The target was S-adenosylmethionine decarboxylase proenzyme from the TACK group.

Target sequence: MYSQIQVGRAVGRHVYGNLYECSESILSSPEYLKEIVIKAVEVARAKLCQVCAYSVEDYVAAIAIVMESHIAIHAWPKYGYATVDVYTCGNTDAEAAFDFIVEKLKPKRFTKYSVDRSNS

Starting binder: SELRRAYRAELARELAFLERQRPQFPSEEEFLETVAAFLASMATHFLVQGGRGLSFTPDGRVNEAAFAEILEEAAPDARRVLERLRRS

All structures and effects described here came from comparing computed models, and none was measured.

The first variant, F17I/L71Q, was far less likely to bind than the starting design, by the model. In the binder's third helix, L71 had rested against target Y54, Y59 and I63, whereas F17, in the first helix, had made no consistent contact. The variant could not be placed reliably on the target. A polar amide probably suited that hydrophobic patch poorly, although the replacement at position 17 may also have disturbed the binder's fold.

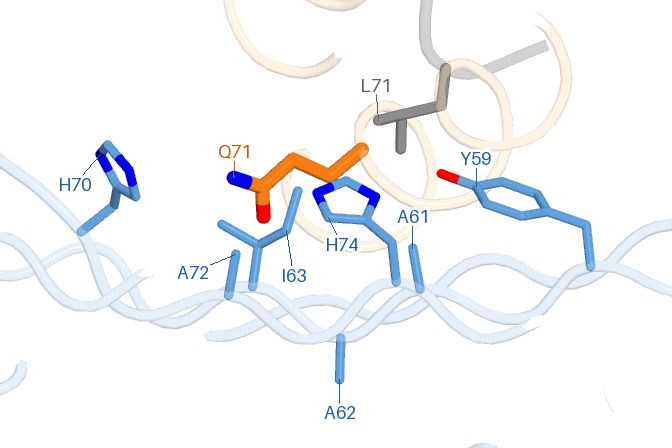
L71Q, with the variant laid onto the earlier pose, is shown near target Y59 and I63, with the old side chain gray, the new one orange and target residues blue. In every panel, a dashed line is a polar contact in that particular model; the text goes by what most predictions agree on, which may be fewer bonds.

R61K/F67N made the modelled interaction much weaker. Binder F67, in the third helix, had lain against target C52 and I63, while the loop residue R61 had only grazed target Q50. No dependable binding geometry emerged. Since lysine preserved the charge at position 61, the likelier cause was the exchange of a large nonpolar ring for a small polar asparagine.

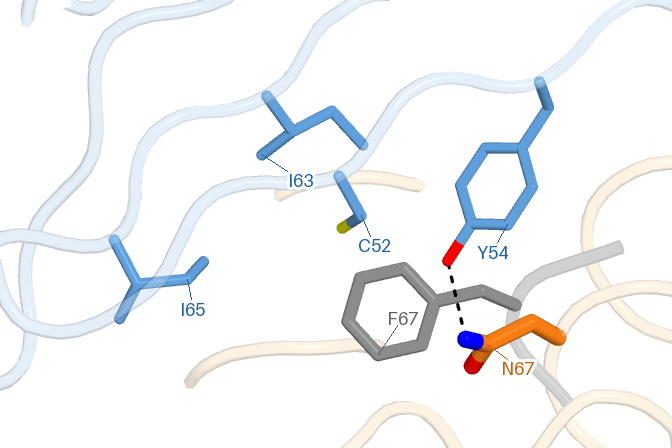
F67N is shown with target C52, Y54, I63 and I65.

F25E/L82V was expected to reduce affinity sharply. Binder L82, in the third helix, had contacted target W76 and Y81, and F25, in a loop, had had no regular partner on the target. The variant's position was too uncertain to assign new contacts. Valine has less reach than leucine and favors helices less, but its effect could not be separated from that of the new charge at position 25.

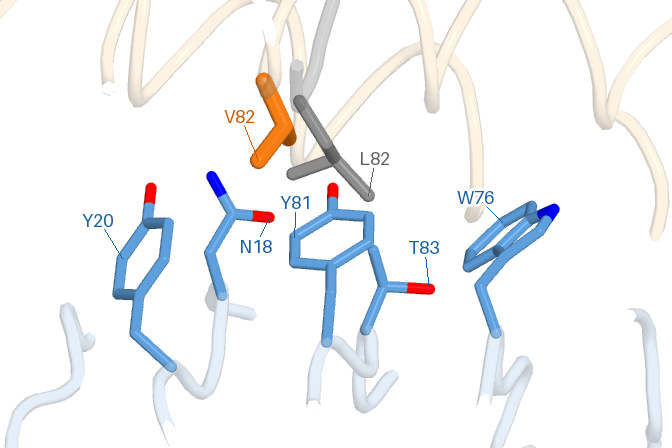
L82V is shown among target residues including W76 and Y81.

With A36T/V48A, both in the second helix, the modelled interaction became far weaker. Binder A36 had brushed target N18 and T83, and threonine instead brushed Y81 and T83. Binder V48 had lightly touched target I65, E68 and S69, and alanine touched I65 and H70 just as lightly. The binder shifted on the target, but such marginal contacts did not explain the size of the loss.

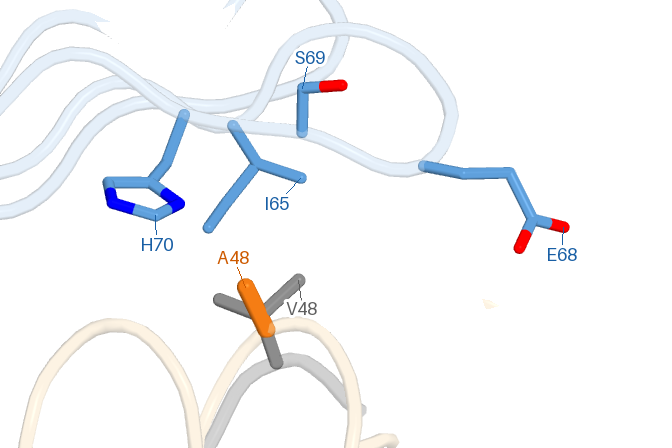
V48A is shown beside target I65, E68, S69 and H70.

The model rated E33M/R86F less likely to bind. In the second helix, binder E33 had formed a salt bridge with target R109 and a backbone hydrogen bond to N18; methionine lay against target Y20 and Y81 instead. In the third helix, binder R86 had hydrogen-bonded to target Y81, whereas phenylalanine only leaned on Y79 and Y81. Binder R79 gained a salt bridge with target E57 but left Y79, and binder L71 lost target Y59. The new contacts apparently did not repay those given up.

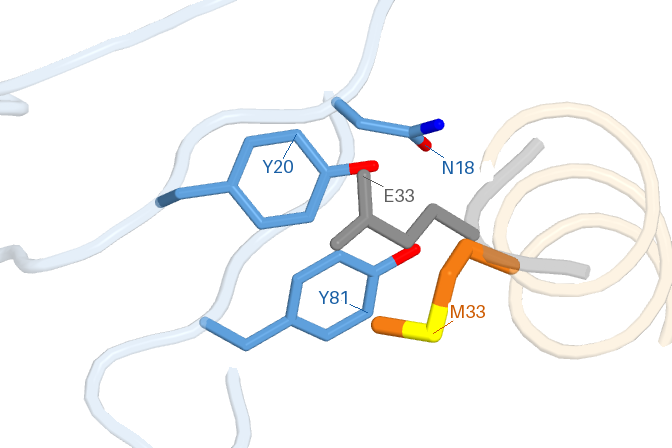
E33M is shown near target N18, Y20 and Y81, with the old binder laid onto the new pose.

For F17V/E30N, the expected reduction in affinity was large. Binder F17 had had no lasting contact with the target, and E30, in the second helix, had only skimmed target Y113, so lost contacts hardly explained why no credible complex was obtained. Both variants that shrank F17 fared badly, which suggested a role in the binder's own packing, though neither tested it alone.

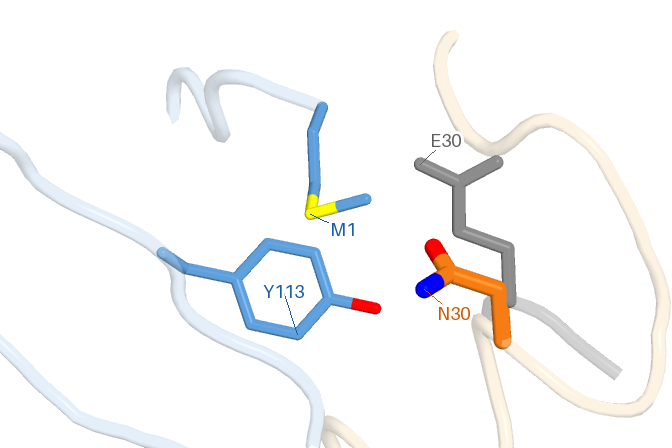
E30N is shown near target M1 and Y113, with the variant laid onto the earlier pose.

L71E/E72D left the binder far less likely to bind, by the model. Alongside the hydrophobic contacts of L71, binder E72 had lain against target Y54 and hydrogen-bonded to it. The variant had no well-defined placement. Burying a carboxylate among target Y54, Y59 and I63 would cost it its hydration, and the shorter aspartate may also have failed to reach Y54.

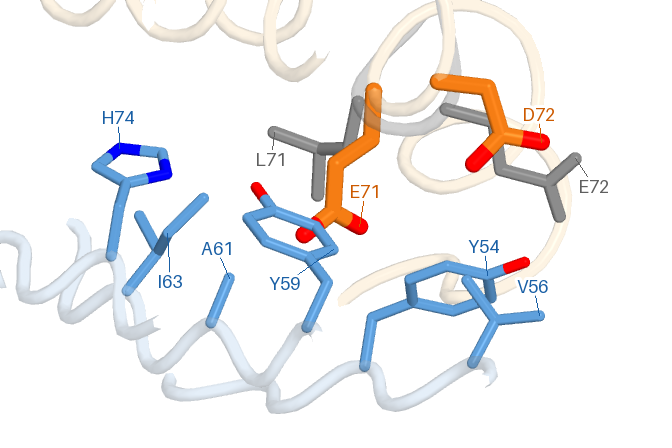
L71E/E72D is shown near target Y54, Y59 and I63, with the variant laid onto the earlier pose.

Q49Y/L82V weakened the modelled interaction, and the starting sequence remained the working design. Binder Q49, in the second helix, had hydrogen-bonded to the backbone of target E68. Tyrosine extended this to the backbones of S69 and H70 and the side chain of H70, and also lay against target Y87. Meanwhile, valine at binder position 82 kept target Y81 but lost W76. Both variants carrying L82V lost ground, consistent with a need for leucine's reach, and the richer contacts at position 49 brought no net benefit.

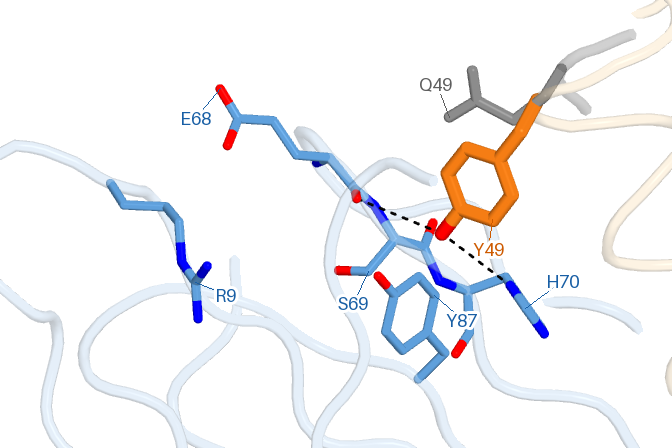
Q49Y is shown with target R9, E68, S69, H70 and Y87.

E33D/T34H strengthened the modelled interaction and became the working design. Aspartate at binder position 33 gave up the salt bridge with target R109, but kept the backbone bond to N18 and added hydrogen bonds to N18, Y20, T111 and Y113. Next to it in the second helix, T34 had scarcely reached target Y16 and Y113, whereas histidine both rested on Y16 and hydrogen-bonded to it. A polar aromatic ring plausibly suited this tyrosine-rich surface, although either replacement could have supplied the gain.

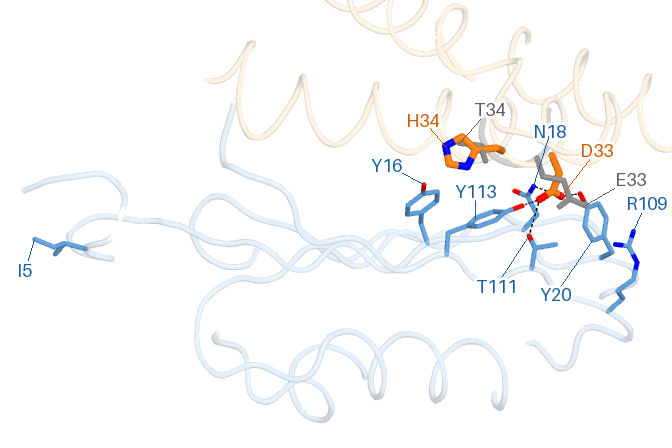
E33D/T34H is shown among target Y16, N18, Y20, R109, T111 and Y113.

Adding G50L/A78V was expected to enhance affinity, and both replacements were carried forward. In the third helix, V78 met target W76 as alanine had, but with a larger nonpolar side chain. Binder position 50 made no stable target contact before or after, so any benefit from leucine was probably indirect, perhaps a steadier second helix once the flexible glycine was gone. The binder moved, bringing its E14 into a salt bridge with target R117, its F25 onto Y113 and its A37 onto T83, while its D33 lost some hydrogen bonding.

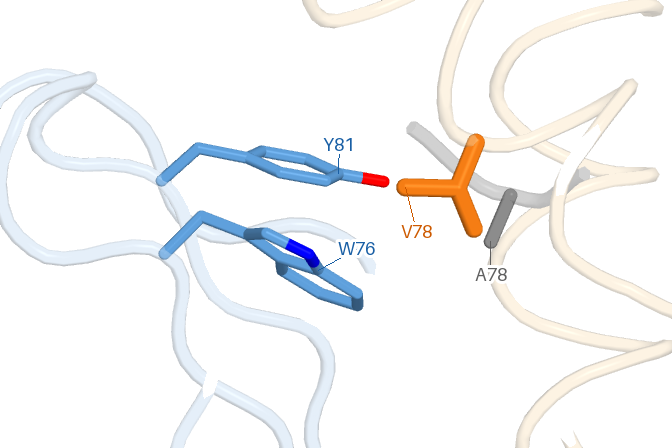
A78V is shown beside target W76 and Y81.

Compared with this working design, S41N/V81F was less likely to bind, by the model. Binder S41, in the second helix, had hydrogen-bonded to target H14 and D85; asparagine still touched D85 but made neither bond. Binder V81, in the third helix, had contacted target Y81, whereas phenylalanine found no consistent partner. The pose changed, suggesting that one or both larger side chains fitted poorly.

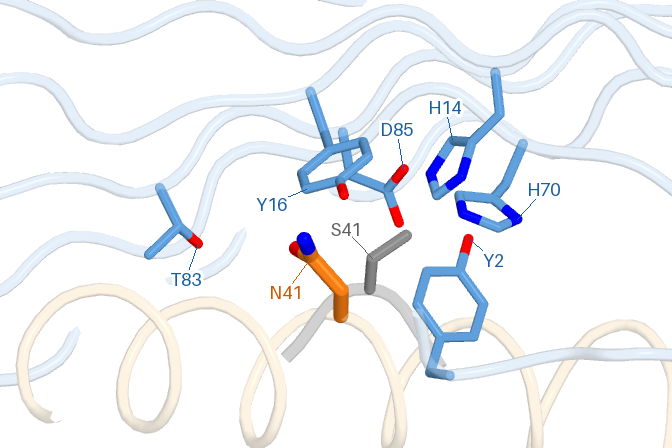
S41N is shown with surrounding target residues including H14, Y16 and D85.

A much weaker modelled interaction followed from G51S/L71E. Binder position 51, in the second helix, had no steady hold on the target with either residue. L71 had sat against target Y54 and Y59, but glutamate only grazed these, I63 and H74. Every variant with a polar or charged residue at position 71 had now fared very poorly, each with a different accompanying replacement, which pointed to a need for a hydrophobic side chain there.

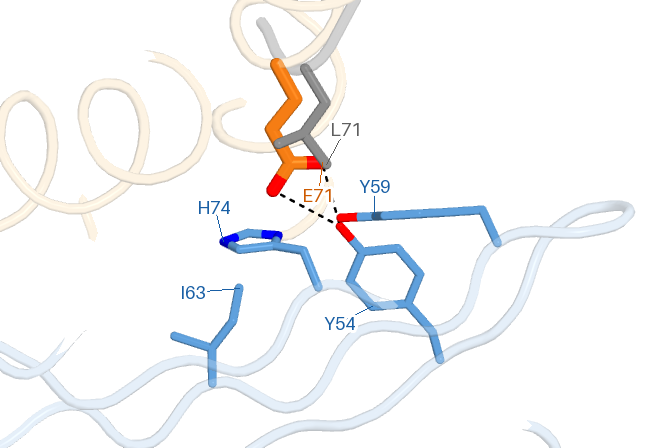
L71E is shown with target Y54, Y59, I63 and H74.

R52Q/E64D was expected to reduce affinity. Binder R52, in the second helix, had just reached target I65, and glutamine made no persistent contact. In the third helix, E64 had lain along target Y54, which aspartate only brushed. Binder Q49 also lost its bond to the backbone of target V66. Shortening these side chains may have cost more than was recovered elsewhere, where binder F67 met target I63 and binder L85 met target Y79.

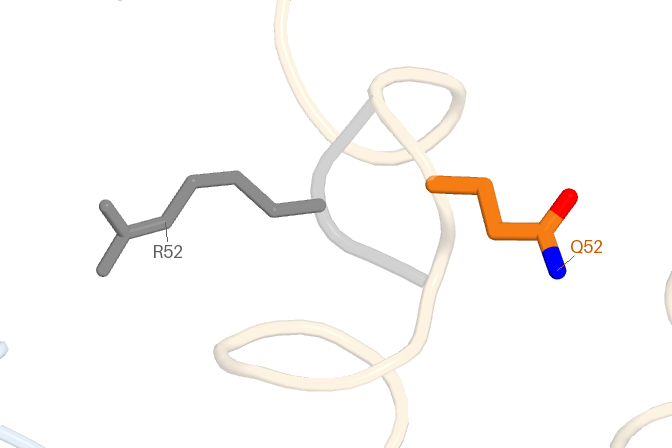
R52Q is shown with the old binder laid onto the new pose and no target residue close enough to draw.

F38M/M42W left the modelled interaction essentially unchanged and was not retained. In the second helix, methionine at position 38 contacted target Y16 as phenylalanine had, so an aromatic ring seemed dispensable there. Binder M42 had lightly touched target H14 and R117, and tryptophan found no regular partner. As the binder shifted, its D33 regained hydrogen bonds to target N18 and T111 while its E14 and F25 lost R117 and Y113, changes that may have roughly cancelled.

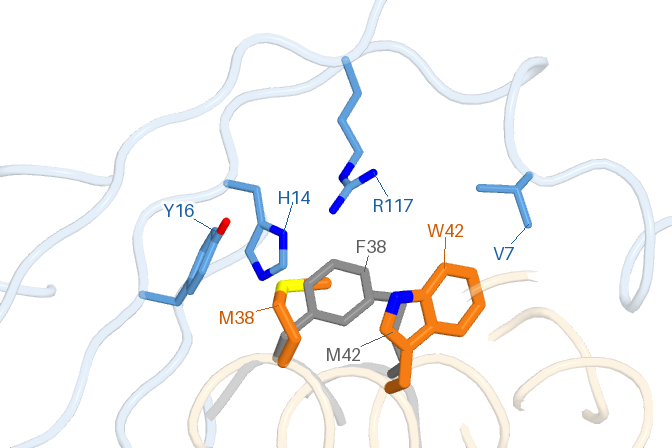
F38M/M42W is shown near target V7, H14, Y16 and R117.

E14K/D33E was more likely to bind, by the model, and became the working design. Lysine at position 14, in the first helix, gave up the salt bridge with target R117 and made no stable contact of its own. The longer glutamate at position 33 recovered the salt bridge with target R109 while keeping the bonds to N18 and Y20. The binder resettled, with its H34 gaining a backbone hydrogen bond to target Y113, its A37 meeting Y16 and its A40 meeting T83. This seating of the second helix may have outweighed the lost contacts, though neither replacement could be credited alone.

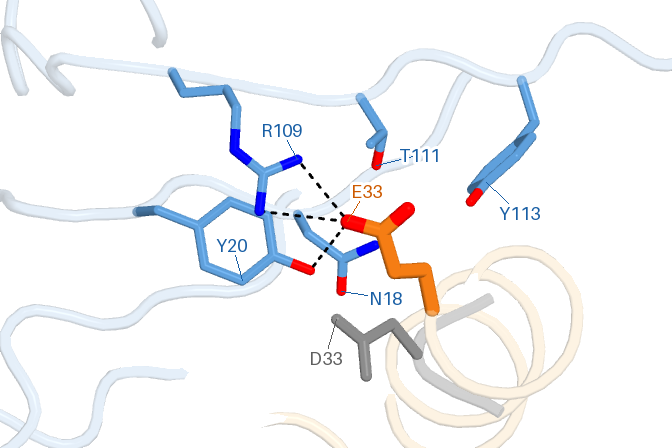
D33E is shown with target N18, Y20, R109, T111 and Y113.

With R52M/G60Y, affinity was expected to fall steeply. Binder G60, in the loop before the third helix, had made a backbone hydrogen bond to target Q50, and binder R52 had skimmed target M67 and E68. Neither new residue held a contact, and the distant binder H34 lost its hydrogen bonds to target Y16 and Y113. Glycine permits backbone angles unfavorable to tyrosine, so a distorted loop was a plausible cause.

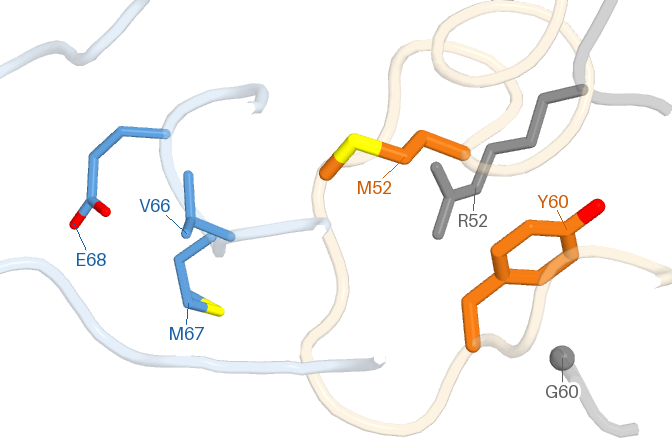
R52M/G60Y is shown near target V66, M67 and E68.

The best design overall was therefore the E14K/D33E variant, which differed from the start by E14K/T34H/G50L/A78V, position 33 having returned to glutamate. Its interface was predicted with confidence, and its modelled interaction was far stronger than that of the starting binder.

Final binder: SELRRAYRAELARKLAFLERQRPQFPSEEEFLEHVAAFLASMATHFLVQLGRGLSFTPDGRVNEAAFAEILEEAAPDVRRVLERLRRS

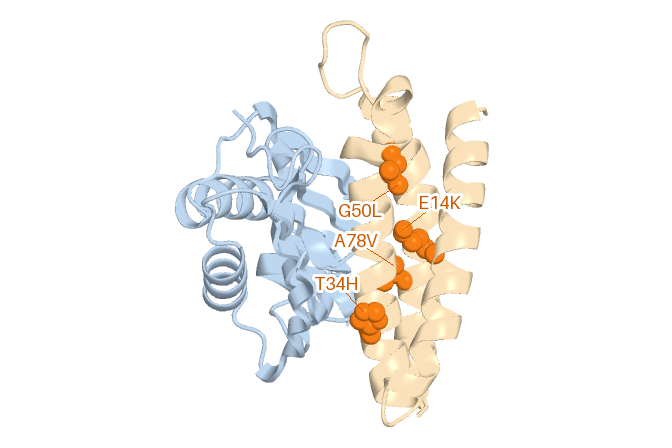
The whole final complex is shown with the target pale blue, the binder pale orange and the side chains that differ from the start as orange spheres.

The predictions favored a binder that laid its second and third helices across the target's strands, although paired replacements left each positional preference an inference. On the second helix, they favored an acidic residue at 33, with glutamate reaching target R109 and Y20, and histidine at 34 against target Y16 and Y113. Small residues lined the close approach that followed: binder A37 and A40, then S41 hydrogen-bonding to target H14 and D85, and T44 to target H74. Leucine at 50 accompanied a gain without steadily touching the target, and the loop, with glycine at 60 and valine at 62, held target Q50 through backbone hydrogen bonds.

On the third helix, the predictions favored hydrophobic side chains: F67 against target C52 and I63, L71 against target Y54, Y59 and I63, V78 against target W76, and L82 against target Y79 and Y81. Binder E72 and E83 added hydrogen bonds to the target's tyrosines. The changes to avoid, by the model, were polar residues at binder positions 67 or 71, shorter ones at 17, 48 or 82, bulkier ones at 41 or 60, and loss of the acid at 33 or the arginine at 52.